# A nanobody against an Enterococcus DUF6980 protein

Our starting design is a nanobody of 121 residues, modelled against a DUF6980 domain-containing protein from Enterococcus.

The target sequence, possibly one domain of that protein: MTDKYCCIQFEKFVTNSKNEFINTNKLIYHDERFDEYGIIIHDGGQSYITITHCPWTGEKLPESKKDQWFDELEKLGFEDPISEYEEIPEEYKSAKWMKSKNK

The starting nanobody: QVQLQESGGGLVQPGGSLRLSCAASGRISGFYLDSWFRQAPGKEREFVAVALSDTGETFYADSVQGRFTVSRDDAKNTVYLQMNSLKPEDTAVYYCAIIEISSGGSVTFYWGQGTQVTVSS

Backbone model:
Amino acid sequence: MTDKYCCIQFEKFVTNSKNEFINTNKLIYHDERFDEYGIIIHDGGQSYITITHCPWTGEKLPESKKDQWFDELEKLGFEDPISEYEEIPEEYKSAKWMKSKNK
Amino acid sequence: QVQLQESGGGLVQPGGSLRLSCAASGRISGFYLDSWFRQAPGKEREFVAVALSDTGETFYADSVQGRFTVSRDDAKNTVYLQMNSLKPEDTAVYYCAIIEISSGGSVTFYWGQGTQVTVSS
């Protein structure tokens, strides 16, 4: 276990940027909006398969906040936030929406 | 359930080559990783190589990059590790593993029993 991740292999292969999906040295995507992890499918797109456990150690990863993200945006009037992405509040396009909840 | 059996280990001189095989006795539907790990005496098991089941894209530990190649023969349900330019530091028990990723994101490891590779002059 490292200070940030379950192991050094996980830390070596993780990226938080979809611009890195073409980089053959990155295997794990971390979506900071949801604190969600996935295995990058290097098919030329931006697809990944969500994981809840480390594929090297089997340790559990942090819980994804994706359902909460969708629920909050629905209550703000965004029934399909993916198709309406340009219209959603900016704090929901990063981790900021989670940090502002404790006002 | 998937059962894995490694073969192809042995004694080889530095600079030599070996090909390890990992025969699977079942199939995993969905997404999985074909993986190799190794463990030298007195050391923790370490990652060697992995291939994604859907694209065949491969990833390697820095210590073996450019020397080792992981591949799969789907007809034989067999994973290979081609090891070239072997060094004494590569001496270890080599384990194949299939890492199944469920639709819910959990992982299941299927391990082989290991095959010994010894590199010495």

We number each chain sequentially, without an antibody scheme. Every structure and outcome here comes from prediction, and none from the bench.

The nanobody lies across a surface made largely of loops. Its CDR3 follows the target's I51 to G58 stretch, while F31 in CDR1 covers target I39 and I49. CDR2 meets target F13, N25 to L27, and H42. The framework joins in: F37 and F47 touch target W56, and D62 forms a salt bridge with target K12.

Each design adds edits to the best one so far, which we call the incumbent.

## E57R/S106V

In CDR2, E57 touches and hydrogen-bonds to target H42. In CDR3, S106 makes a backbone hydrogen bond to target T52. With arginine and valine there, the design is expected to be a stronger binder, and it becomes the incumbent.

Both hydrogen bonds disappear, but R57 lies against target T24 and H42, and V106 against H53. Added packing may outweigh the lost bonds, though we cannot credit either edit alone.

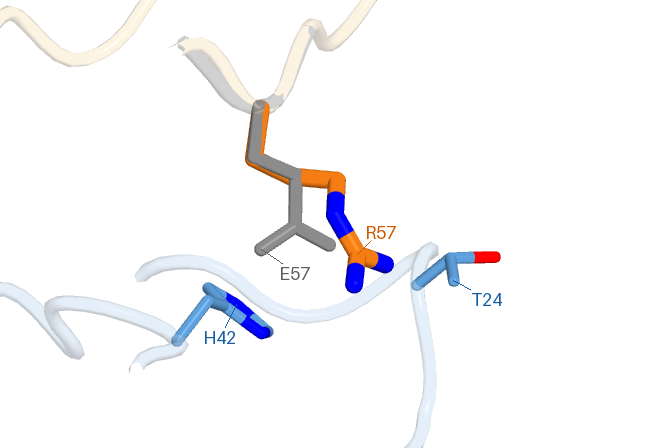
E57R beside target T24 and H42, with the old side chain gray, the new one orange and the target's residues blue. Throughout, dashed lines are the polar contacts of just the one model drawn; the description keeps to bonds found in a majority of the models.

## S102R

S102, in CDR3, has no lasting contact with the target. Arginine here is expected to make a stronger binder, so we carry it forward.

R102 makes no consistent contact either, although the neighboring I101 now reaches target I49. The benefit may be indirect, through the loop's shape or charge; the contacts do not settle it.

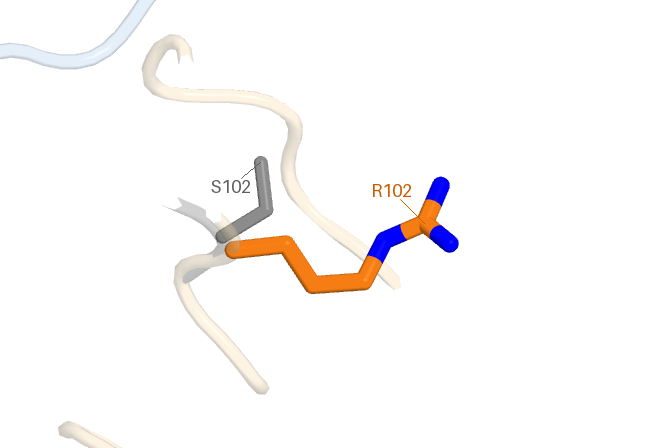
S102R, with no target residue near enough to draw.

## D54V/V106S

D54 in CDR2 only grazes target I41, and V106 by now just brushes target T52 and H53. We put valine at 54 and return serine to 106. Again we expect a stronger binder, and the incumbent now carries D54V/E57R/S102R.

S106 recovers its backbone hydrogen bond to T52, V54 makes no regular contact, and binder I101 lets go of target I49. The restored bond could help, as could removing a charge beside a hydrophobic residue.

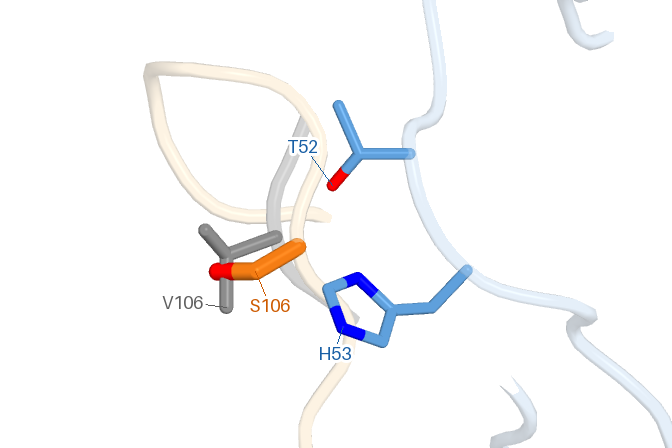
V106S beside target T52 and H53.

## G104S/F109I

Both positions are in CDR3. G104 skims target T52, while F109 spreads over target P55, W56, T57 and G58. This pair is expected to be a much weaker binder, and the incumbent stays.

S104 still only skims T52, I109 keeps just W56, and framework Y60 loses a backbone hydrogen bond to target K12. Losing the ring's coverage is a plausible cause, but two things have changed.

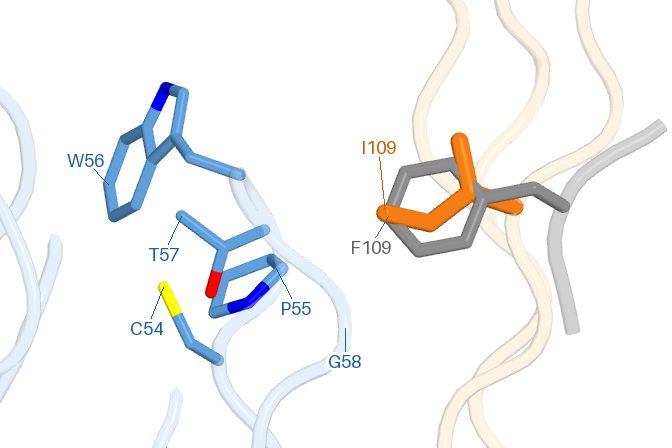
F109I against the target loop from C54 to G58.

## I99T/G104S

Now the same edit to G104, at the edge of target T52, accompanies one to I99, a CDR3 residue resting on target P55. The prediction is for a weaker binder, and we keep neither edit.

T99 still meets P55, and S104 still brushes T52. With the same partners on both sides, the contacts offer little explanation.

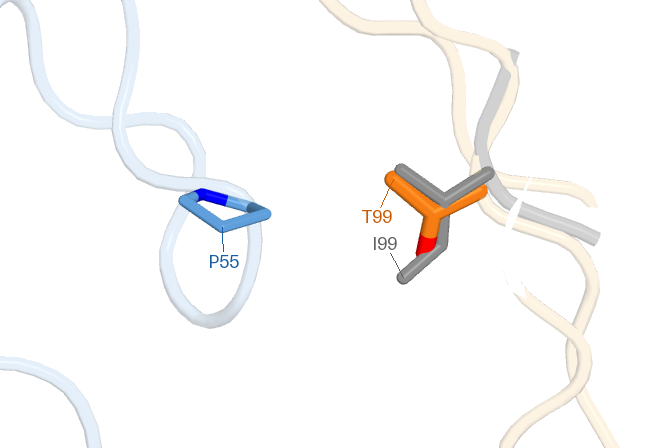
I99T next to target P55.

## I99T

Here the only edit is to I99, the isoleucine on target P55. This too is expected to be a weaker binder than the incumbent.

T99 stays on P55, while binder F59 loses target K26. So threonine has a cost by itself, probably because a smaller, more polar side chain is a poorer match for proline's hydrocarbon ring.

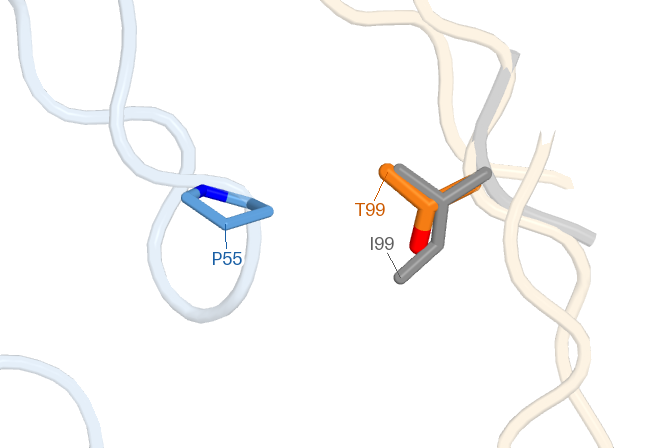
I99T, as a single edit, beside target P55.

## F109I

We change only F109, whose ring covers target P55 through G58. We expect a weaker binder and leave it behind.

I109 makes only glancing contact along that stretch. Hydrophobicity alone seems insufficient without a broad, flat face. The loss is smaller than with G104S/F109I, suggesting that G104S adds a cost in that pairing.

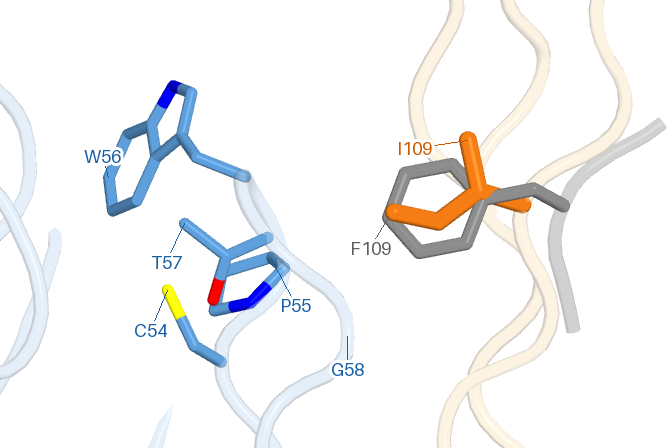
F109I, as a single edit, beside target C54 to G58.

## L52N

The binder's L52, in CDR2, nestles against target L27 and I41. With asparagine, the design is expected to be a far weaker binder and is dropped.

The model cannot place this nanobody reliably, so we have no new contacts to read. Asparagine is close to leucine in size, but its polar amide presumably sits badly between hydrophobic neighbors.

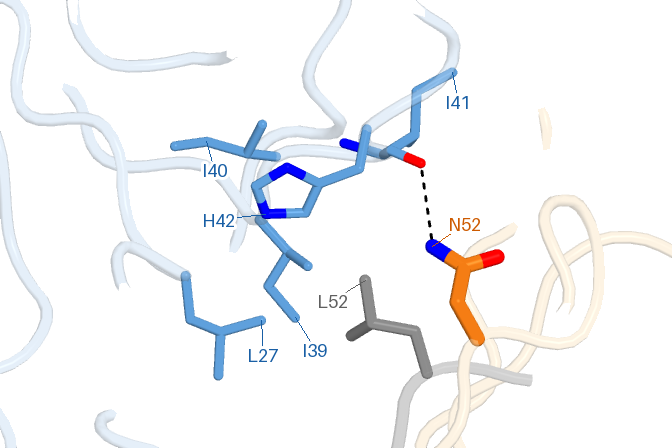
L52N near target L27 and I39 to H42.

## L52V/G104E

Valine replaces the leucine on target L27 and I41, and glutamate replaces the glycine near target T52. The expected result is a weaker binder, so the incumbent holds.

V52 only grazes target L27, I40 and I41, and E104 remains marginal at T52. On target I39, binder L33 gains contact as I101 loses it. Valine may be too short for the patch, although the glutamate could share the blame.

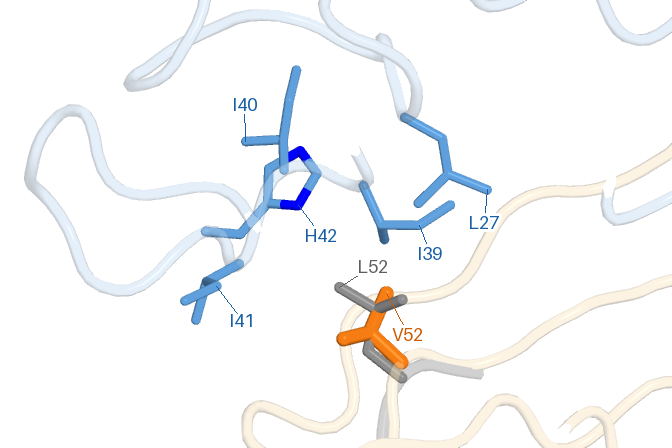
L52V near target L27 and I39 to H42.

## F109Q

We return to F109 and its hold on target P55 through G58. Glutamine is expected to give a weaker binder, and phenylalanine stays.

Q109 hydrogen-bonds to the backbone of target P55 and W56. Binder R57 also bonds to the backbone of target T24, while F59 loses target T24 and K26. New hydrogen bonds apparently do not repay the lost packing, perhaps because those groups already bond well to water.

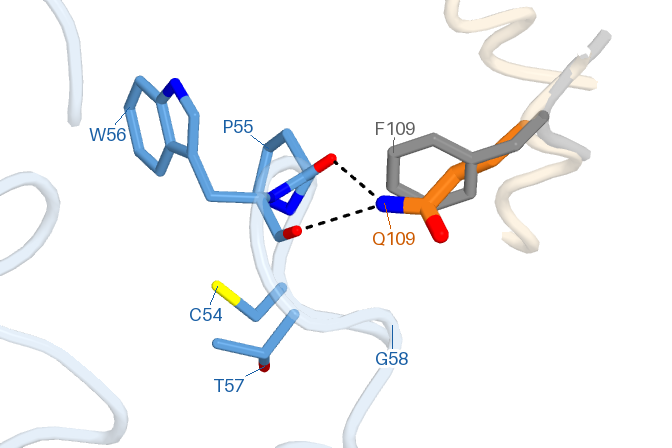
F109Q beside target C54 to G58.

## I99F

This time I99, on target P55, becomes a larger, aromatic residue. The design is expected to be a weaker binder and is set aside.

F99 keeps P55, and binder L33 gains target I39. However, F109 loses target W56, S106 loses its bond to target T52, and F59 loses target T24. The extra bulk probably pushes CDR3 out of its fit.

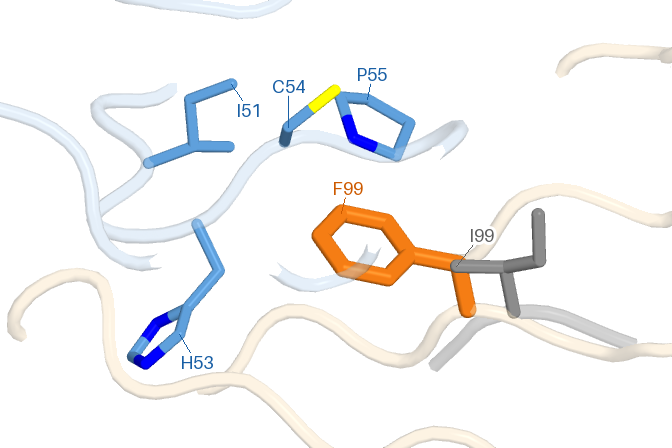
I99F among target I51, H53, C54 and P55.

## L52K

Lysine takes the place of L52, between target L27 and I41. We expect a much weaker binder, and we retain leucine.

No dependable binding position emerges. As with asparagine, the likely trouble is a polar group on a hydrophobic patch, here with a full charge.

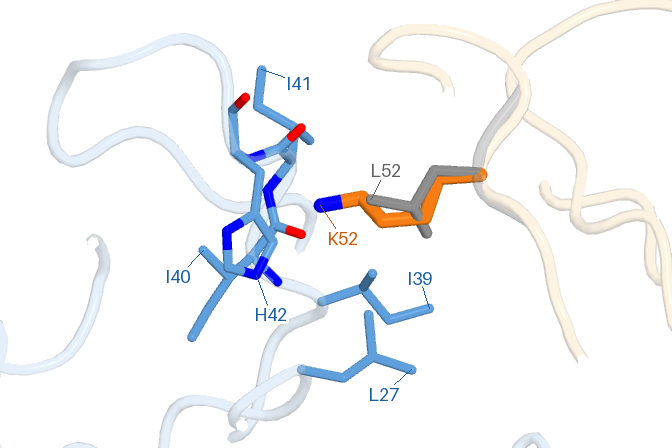
L52K laid onto the incumbent's pose, near target L27 and I39 to H42.

## R57K/G105S

R57 leans on target H42, and G105 in CDR3 hydrogen-bonds through its backbone to target T52. Together, these edits are expected to make a weaker binder, and neither is kept.

K57 and S105 preserve those interactions. Binder G104 even gains a backbone bond with target T50, and S106 touches target H53, but I99 comes off target P55. A shift in CDR3 may be responsible, though we cannot separate the edits.

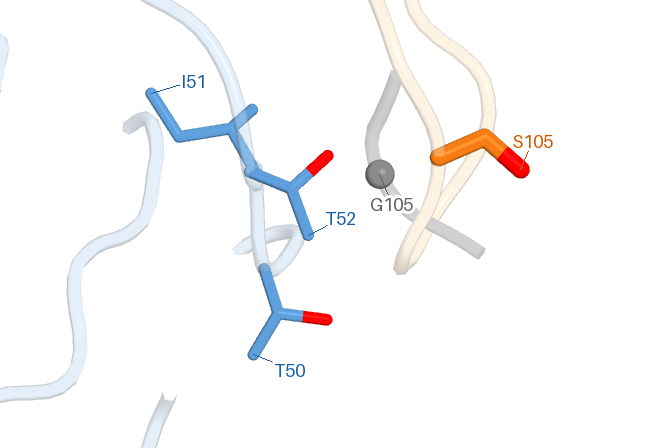
G105S beside target T50, I51 and T52.

## L52G/I101T

L52 contacts target L27 and I41, while I101 in CDR3 contacts target I39 and I51. With glycine and threonine, a far weaker binder is expected, and the incumbent remains.

The predicted placement becomes too uncertain to interpret. Each edit strips hydrophobic surface from a different patch, and either or both could explain the loss.

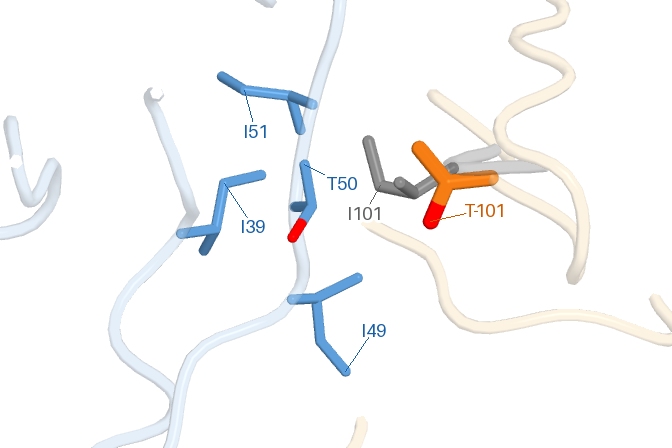
I101T laid onto the incumbent's pose, near target I39, I49, T50 and I51.

## L33R/I99Y

L33 in CDR1 lightly touches target I39 and P55, and I99 rests on that same proline. This design is expected to be a much weaker binder, so we discard it.

The model settles on no convincing complex. A charge and a bulky ring arriving together may overcrowd this nonpolar spot.

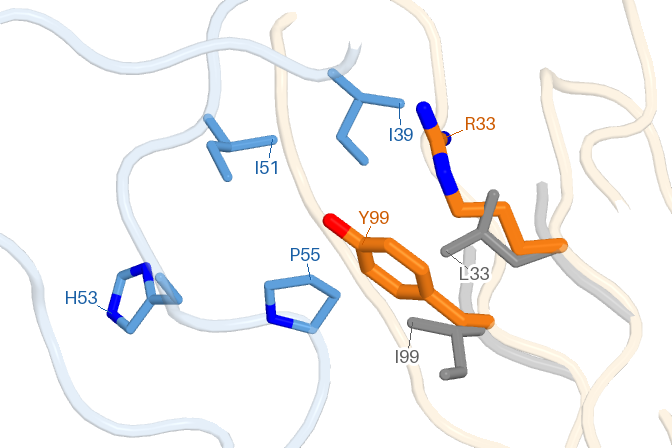
L33R/I99Y laid onto the incumbent's pose, near target I39, I51, H53 and P55.

## L33S

Now L33, with its light touch on target I39 and P55, is changed alone. Serine is also expected to give a far weaker binder and is not adopted.

Again the nanobody has no reliable placement. Such faint contacts hardly explain so large a loss. Leucine may support the surrounding loops or shield the interface from water, jobs that suit neither serine nor arginine.

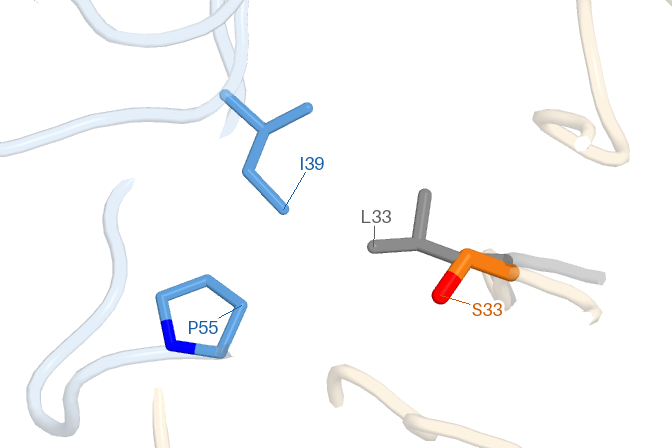
L33S near target I39 and P55.

## F109T

Threonine replaces the F109 ring lying over target P55 through G58. The design is expected to be a weaker binder, leaving the incumbent in place.

T109 merely brushes P55. Like isoleucine and glutamine, it seems unable to supply the ring's coverage.

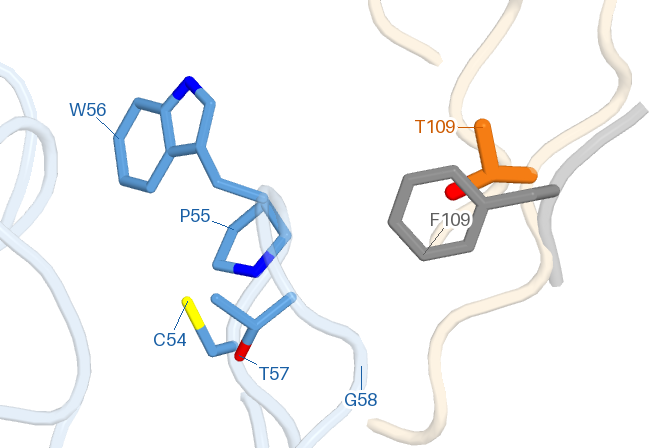
F109T beside target C54 to G58.

## The resulting design

The best design overall carries D54V/E57R/S102R: QVQLQESGGGLVQPGGSLRLSCAASGRISGFYLDSWFRQAPGKEREFVAVALSVTGRTFYADSVQGRFTVSRDDAKNTVYLQMNSLKPEDTAVYYCAIIEIRSGGSVTFYWGQGTQVTVSS

It is expected to be a much stronger binder than the start, with moderate confidence in the modelled interface. It keeps the original core contacts and adds others: binder T55 touches target I41, H42 and D43 and hydrogen-bonds to the I41 backbone, while Y60 bonds to target K12.

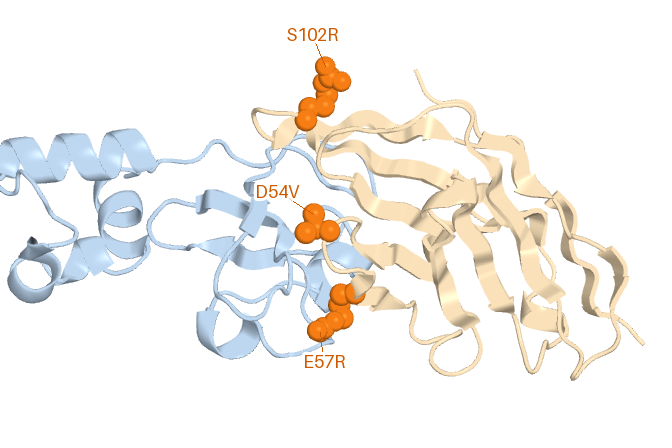
The whole final complex, target pale blue and binder pale orange, with side chains that differ from the start as orange spheres.

## What this target wants

The predictions favor well-fitted hydrophobic side chains at the core. On the binder, that means leucine at 52 for target L27 and I41, phenylalanine at 109 for target P55 through G58, and isoleucine at 99 for P55. Leucine at 33 also matters, despite its faint contacts.

Binder F31, F37, F47, F59 and I101, the D62 salt bridge, and the backbone bonds from G105 and S106 to target T52 complete the modelled grip, though none is tested alone. The gains come around this core, in designs with valine at 54 and arginine at 57 and 102, and only S102R is isolated.

The predictions argue against polar or charged residues at 33 and 52, against either shrinking or enlarging 99, and against giving up the ring at 109, even for new hydrogen bonds. Every design that replaces glycine 104 or 105 also fares worse, though always alongside another edit.